This lesson follows a small helical binder, 84 residues long, as it is altered against one target: the blue (type 1) copper domain-containing protein from Halococcoides cellulosivorans. Proteins of this family typically carry electrons. Nothing here is measured: structures come from modelling, and effects on binding are predicted by scoring the modelled interfaces.

Target sequence: MTRRQYLASTGGLAVLGLAGCSSGDGGAGPDGSTVEMVSNGDGHHFHPHVLRIEPGETVTWTLESGVHTATAYASANDRPDRIPEAAAAWDSTTIAEEGAEFTKTFEITGVYDYFCRPHEAGGMLGSIVVGESSDGPGLAAPQSALPEGARTKIESLNHEATEGESDHDH

Starting design, the first template: DLRVYLRFFKSKRRLRRFIRAALRHIRRFEDDTSLSPEEQMRAFFEENGIEPTPILESLFIDLLYLVKAGQEDAIRRFYYRYLR

The starting design sits on the target with two helices and two loops. At its front end, D1 forms backbone-to-backbone hydrogen bonds with the target's G66 and A96, though its acidic side chain lies near the target's E98, a like charge. On helix 1, R3 forms a salt bridge with that same E98, V4 rests against S39 and S65, and F8 covers G41. Helix 4 supplies the middle: S58 hydrogen-bonds to the target's H44, I61 lies against P118, D62 touches V67 and hydrogen-bonds to H119, Y65 spans R117 and P118, and L66 also meets V67. In the loop after helix 4, Q71 rests on T94.

Each variant below changes the current template. Try to guess each answer before reading on.

## Variant 1: D1Y, V4H, L66I

What happens when the first loop residue becomes aromatic (D1Y), helix 1 gains a polar ring (V4H), and helix 4 swaps one greasy side chain for another (L66I)?

Prediction: predicted affinity decreases, so the template stays. Y1 escapes the charge clash and both hydrogen-bonds to and touches the target's E98, but its backbone keeps only the bond to G66 and loses the one to A96. H4 still meets S39 but no longer S65, while I66 reaches A96 as well as V67. The whole pose shifts, and the lost backbone bond may be part of the cost; the three substitutions cannot be separated.

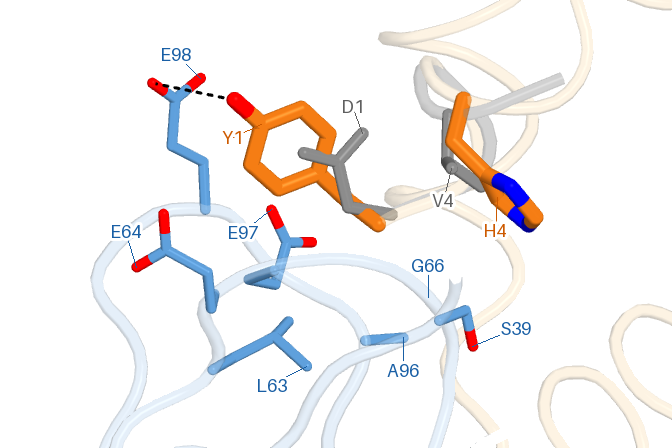
D1Y and V4H near the target's S39, G66, A96 and E98, with the old side chains in gray, the new ones in orange and the target's residues in blue. The close-ups each come from a single predicted structure, whose polar contacts are dashed; the text counts only contacts that most of the models share.

## Variant 2: D1N, L2K, E38I

Can the binder's first loop take a neutral amide (D1N) and a positive charge (L2K), while helix 3 trades an acid for a greasy side chain (E38I)?

Prediction: predicted affinity decreases greatly, and the template is kept. The model no longer settles on a trustworthy interface, so there are no new contacts to read. In the template, D1 holds G66 and A96 through its backbone, while L2 and E38 only graze the target's V67 and A121. One possible reason is that a charged lysine suits the neighbourhood of greasy V67 poorly, but no single substitution can be blamed.

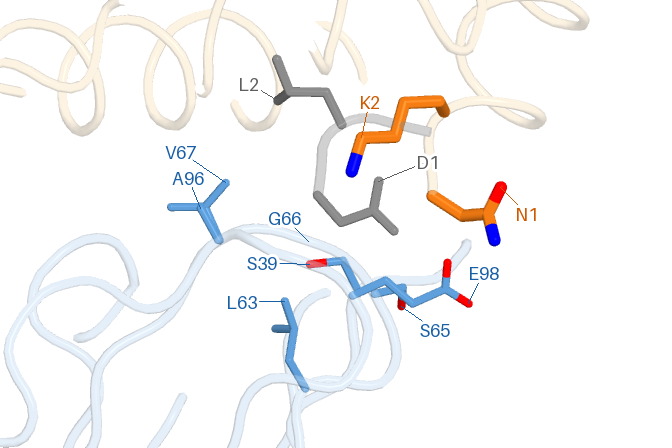
D1N and L2K laid onto the earlier design's pose, near the target's S39, G66, V67, A96 and E98.

## Variant 3: Y5W, L66F, Q71E

Do larger aromatic side chains on helix 1 (Y5W) and helix 4 (L66F), together with an acid in the loop after helix 4 (Q71E), improve the fit?

Prediction: a large decrease in predicted affinity; the template does not change. Again the modelled interface is unreliable. Before the change, Y5 makes only a slight contact with the target's H44, L66 rests on V67, and Q71 on T94. The added bulk may be hard to fit, though the new acid at 71 changes at the same time and could matter as much.

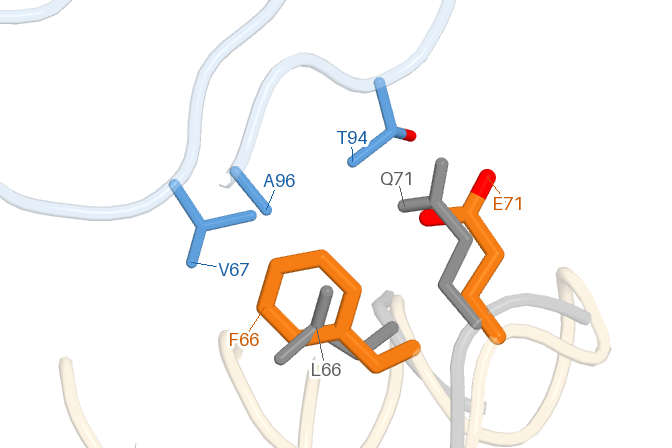
L66F and Q71E laid onto the earlier design's pose, near the target's V67, T94 and A96.

## Variant 4: A74V

What does a slightly larger greasy side chain do on helix 5, where A74V is the only substitution?

Prediction: predicted affinity increases, and this variant becomes the template. A74 has no lasting contact with the target; V74 reaches A96 and E97. The likely reason is simple: valine adds greasy surface where alanine falls short. Because nothing else changes, the gain belongs to this substitution.

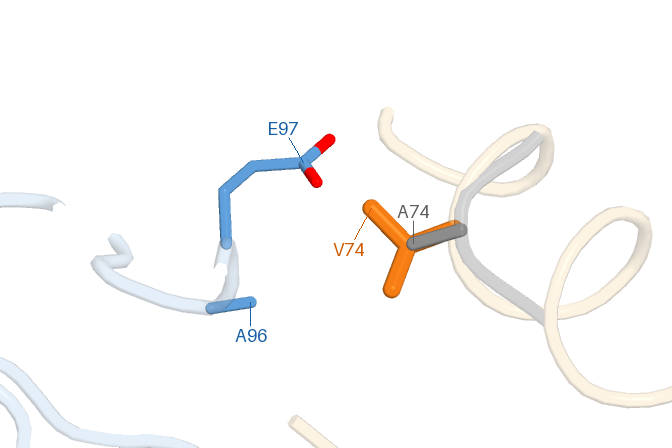
A74V beside the target's A96 and E97.

## Variant 5: D31N

Does removing one negative charge from the loop between helices 2 and 3 (D31N) matter?

Prediction: predicted affinity stays about the same, so the template remains as it was. Neither D31 nor N31 holds any steady contact with the target. A position this far from the interface probably has little direct say in binding.

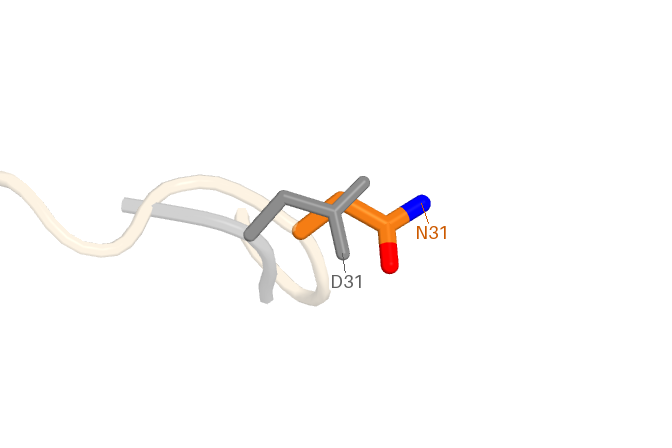
D31N, with no target residue close enough to be drawn.

## Variant 6: L64Y, K68E, D73H

How does the template respond to two changes on helix 4 (L64Y and K68E) and one on helix 5 (D73H)?

Prediction: predicted affinity increases, and all three substitutions carry forward. Positions 64 and 68 have no steady target contact before or after. At 73, the aspartate touches nothing lasting, whereas H73 hydrogen-bonds to the target's E97. Replacing an acid near an acid plausibly helps. Nearby, A69 now rests on T94, and the side chain of Q71 hydrogen-bonds to T94's backbone. The credit remains shared.

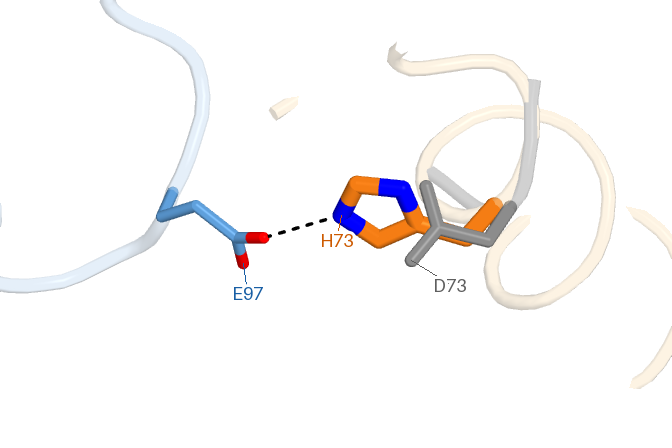
D73H near the target's E97, with the old binder laid onto the new pose.

## Variant 7: V67D, A69I, H73K

Can helix 4 accept an acid (V67D) and a bulkier greasy residue (A69I) while helix 5 takes a lysine (H73K)?

Prediction: predicted affinity falls greatly, and the template holds. No dependable interface is modelled. In the template, the binder's V67 has no steady target contact, A69 rests on T94, and H73 hydrogen-bonds to E97. Lysine's positive charge should suit E97 on paper, so any benefit there is evidently not enough to offset the rest. The contacts do not reveal which change does the harm.

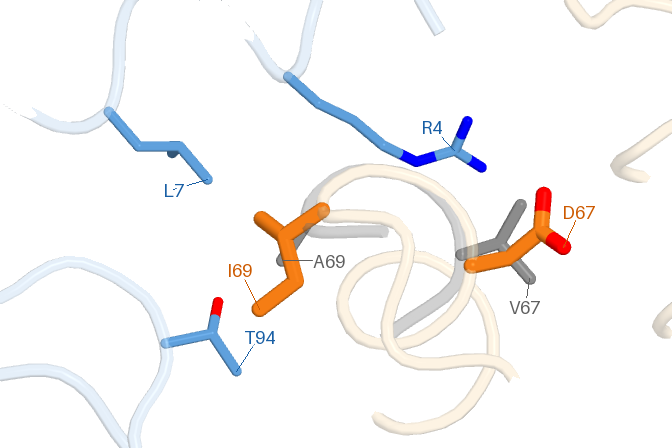
A69I and V67D laid onto the earlier design's pose, near the target's R4, L7 and T94.

## Variant 8: D1P, Y64L, L66M

What if the first residue becomes a rigid proline (D1P), position 64 returns to leucine (Y64L), and L66 becomes the more flexible methionine (L66M)?

Prediction: there is a large decrease in predicted affinity, and the template stands. P1 keeps the backbone bond to the target's G66 but replaces the one to A96 with simple contact. M66 touches A96 in addition to V67, and position 64 remains without steady contact. Losing a backbone hydrogen bond may contribute, yet these modest changes do not fully explain so large a drop.

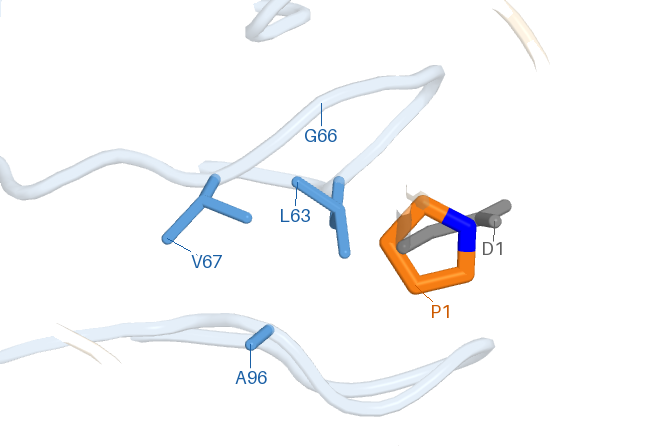
D1P near the target's L63, G66, V67 and A96.

## Variant 9: E30G, T33P, I61M

Two substitutions fall in the loop between helices 2 and 3 (E30G and T33P), and one on helix 4 (I61M). Do they help together?

Prediction: predicted affinity increases, and this variant is the new template. The loop positions make no steady target contact in either version. M61 still rests on the target's P118, as I61 did; methionine's flexibility may let it settle well there. Elsewhere, V4 now also meets N40, and Y65's backbone hydrogen-bonds to T94. None of the three can claim the gain alone.

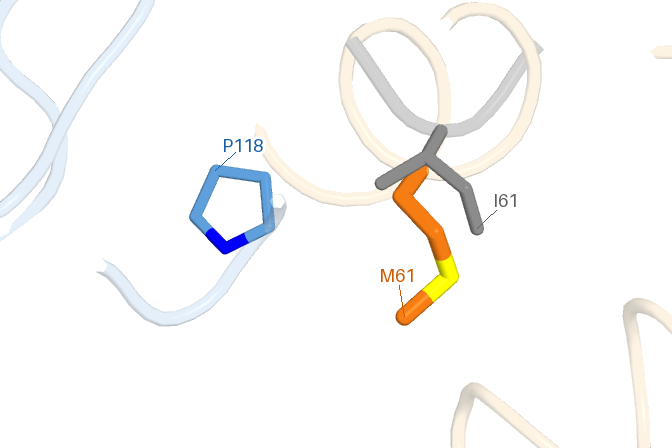
I61M beside the target's P118.

## Variant 10: V4P, R27E, S36T

How well does helix 1 tolerate a proline (V4P), when helix 2 also has a charge reversed (R27E) and a loop serine becomes threonine (S36T)?

Prediction: predicted affinity decreases, leaving the template in place. P4 keeps its contact with the target's S39 but loses N40, which may be part of the cost. D1 and L2 pick up contacts with G66 and V67, evidently without making up the difference. Positions 27 and 36 have no steady target contact in either version, so their share is unclear.

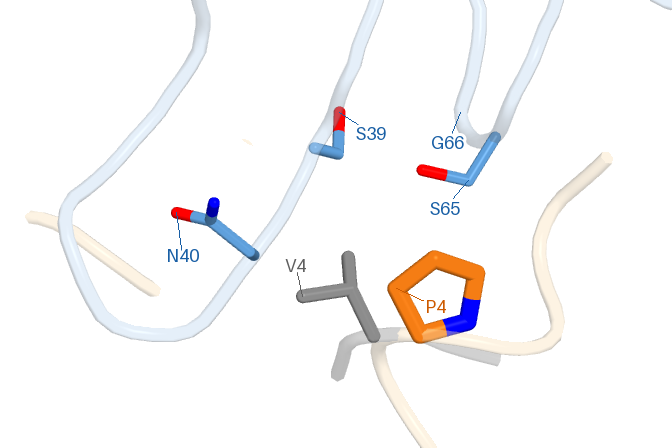
V4P near the target's S39, N40, S65 and G66.

## Variant 11: L2Y, L66A, E68H

Can an aromatic residue in the first loop (L2Y) make up for trimming helix 4 (L66A), with E68H changed alongside?

Prediction: predicted affinity decreases greatly; the template is retained. The model gives no reliable interface. In the template, L66 rests on the target's V67, L2 grazes the same residue, and E68 has no steady contact. Alanine's smaller greasy surface would leave V67 less well covered, a plausible but unproven cause.

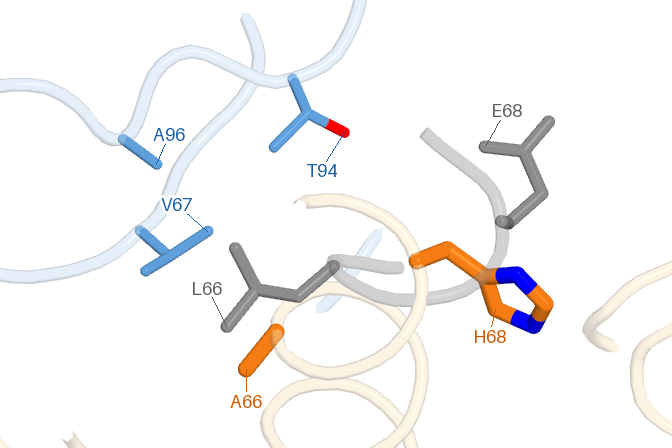
L66A and E68H near the target's V67, T94 and A96.

## Variant 12: Q71K

What does a positive charge do in the loop after helix 4, with Q71K alone?

Prediction: predicted affinity decreases, and the template is unchanged. K71 keeps the hydrogen bond to T94's backbone, touches T94 and E97, and forms a salt bridge with E97. But the binder's R77 loses its own salt bridge with E97. The new charge seems to compete for a partner already in use rather than add one.

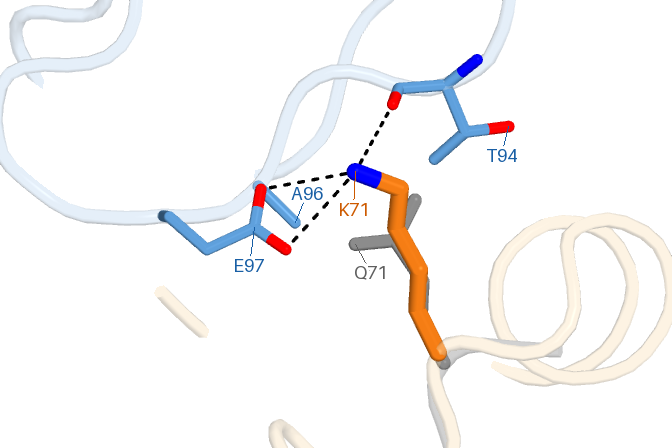
Q71K near the target's T94, A96 and E97.

## Variant 13: Y5F, F8A, S58E

Helix 1 loses a hydroxyl (Y5F) and a large ring (F8A), while helix 4 gains an acid (S58E). Does the interface hold?

Prediction: a large decrease in predicted affinity, so the template continues. A8 no longer reaches the target's G41, and F5 loses the slight contacts Y5 had with H44 and H119. E58 keeps a hydrogen bond to H44 but not the close contact, and V4 loses N40. Less aromatic surface on helix 1 is a likely contributor, though not an isolated one.

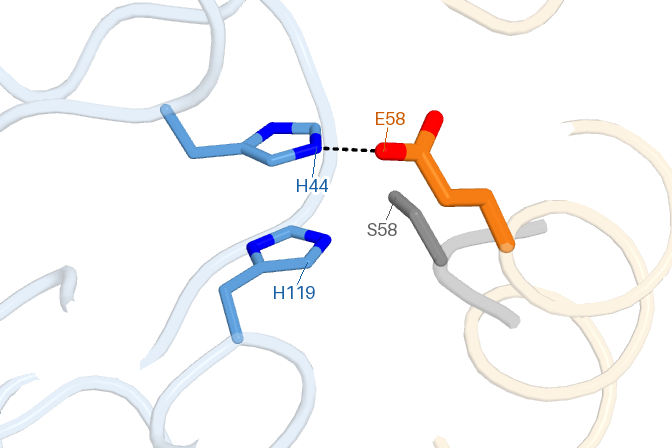
S58E near the target's H44 and H119.

## Variant 14: F8L, M61D, A69L

Is a non-aromatic greasy residue enough at position 8 (F8L), when helix 4 also takes an acid (M61D) and a larger side chain (A69L)?

Prediction: predicted affinity decreases greatly, and the template is not replaced. No trustworthy interface emerges. In the template, F8 covers G41, M61 rests on P118, and A69 only grazes T94. A charged aspartate is a poor match for greasy P118, which may matter most, but the trio cannot be untangled.

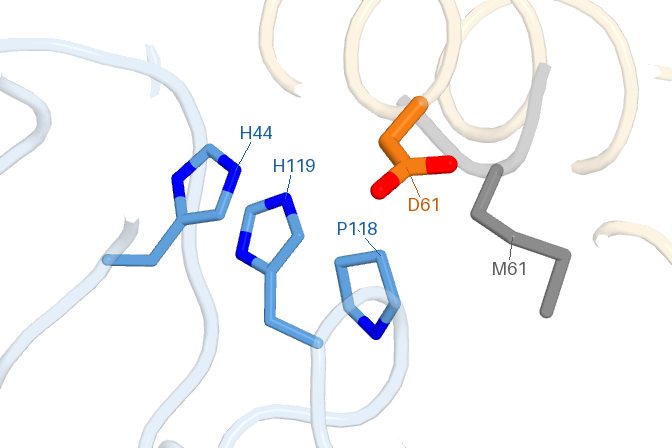
M61D near the target's H44, P118 and H119.

## Variant 15: Q71A

What if the side chain at position 71 is cut back to a methyl group, with Q71A alone?

Prediction: predicted affinity is essentially unchanged, and the template stays. A71 gives up the hydrogen bond to T94's backbone, and D62 loses its contact with V67. Since the prediction barely moves, that polar bond probably adds little overall.

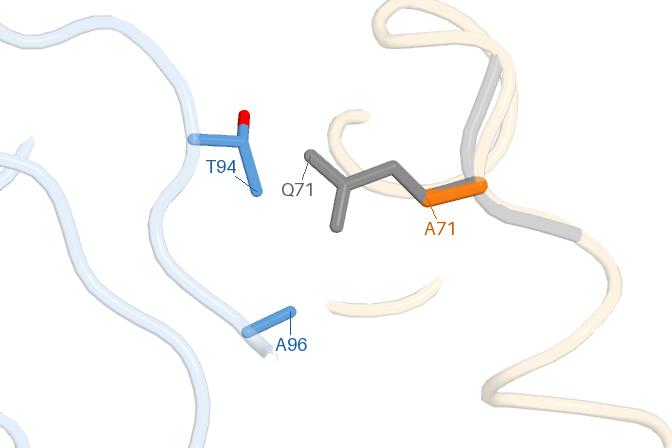
Q71A near the target's T94 and A96.

## Variant 16: L2V, F8I, H73F

Can smaller or branched greasy residues serve in the first loop (L2V) and on helix 1 (F8I), while helix 5 takes a phenylalanine (H73F)?

Prediction: predicted affinity drops greatly, and the template survives. V2 and I8 lose their predecessors' contacts with the target's V67 and G41. F73 touches E97 but cannot hydrogen-bond to it through its side chain, as H73 could. The pose shifts, and D1's bond to G66 and V4's contacts with S39 and N40 disappear. The damage is broad, so no one change explains it.

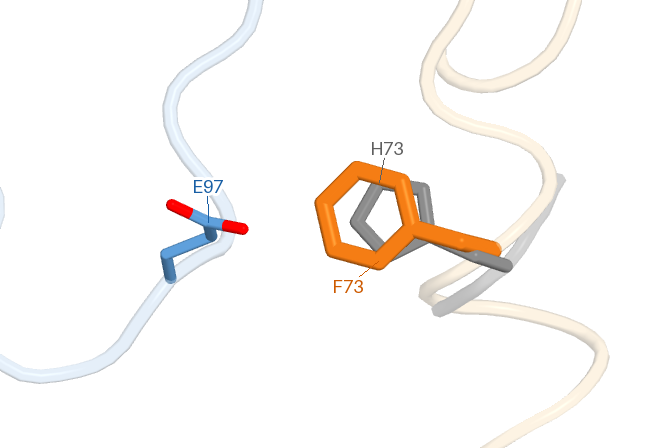
H73F beside the target's E97.

## Variant 17: V4T, M61V, D62G

What happens when helix 1 takes a small polar residue (V4T) and helix 4 loses both length (M61V) and an acid (D62G)?

Prediction: predicted affinity decreases greatly, and the template is again kept. The modelled interface is unreliable. In the template, V4 meets S39 and N40, M61 rests on P118, and D62 touches V67 and hydrogen-bonds to H119. Glycine has no side chain to make that bond, a likely loss, though the other two changes may contribute.

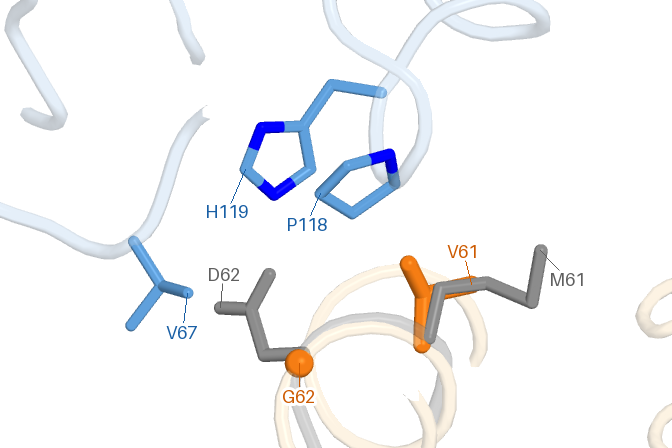
D62G and M61V laid onto the earlier design's pose, near the target's V67, P118 and H119.

## The best design and what the target wants

The overall best is the template set by variant 9, which combines A74V, L64Y, K68E, D73H, E30G, T33P and I61M. Its predicted affinity is far higher than the starting design's.

Final design: DLRVYLRFFKSKRRLRRFIRAALRHIRRFGDDPSLSPEEQMRAFFEENGIEPTPILESLFMDLYYLVEAGQEHVIRRFYYRYLR

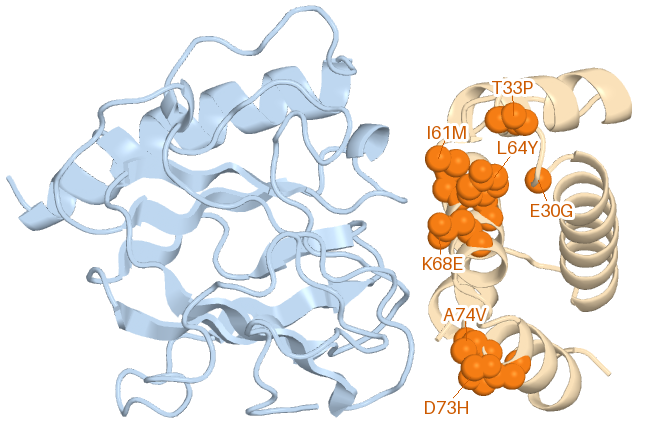
The whole final complex, with the target in pale blue, the binder in pale orange, and the side chains that differ from the start as orange spheres.

The predictions favor a greasy centre edged with well-placed polar contacts. On helix 4, position 61 favors a flexible greasy side chain against the target's P118, and position 66 favors leucine against V67. On helix 1, valine at 4 and phenylalanine at 8 suit S39, N40 and G41. Every replacement tried at 4, 8 and 66 fares worse, but always in company, so these preferences are likely rather than proven.

Polar partners matter too. D62 meets H119, S58 meets H44, and D1's backbone holds G66 and A96; variants that change these residues all lose predicted affinity, again alongside other substitutions.

Around the target's acidic E97, the predictions favor histidine at 73 and an undisturbed R77. The clearest lessons come from single substitutions: valine at 74 helps by reaching A96 and E97, lysine at 71 hurts, alanine at 71 is tolerated, and D31N, away from the interface, changes little.

What to avoid, then, is an acid facing P118, a lost aromatic ring at position 8, and a new charge that competes for a partner already taken. A new contact is not a gain in itself: several variants add one and still lose predicted affinity.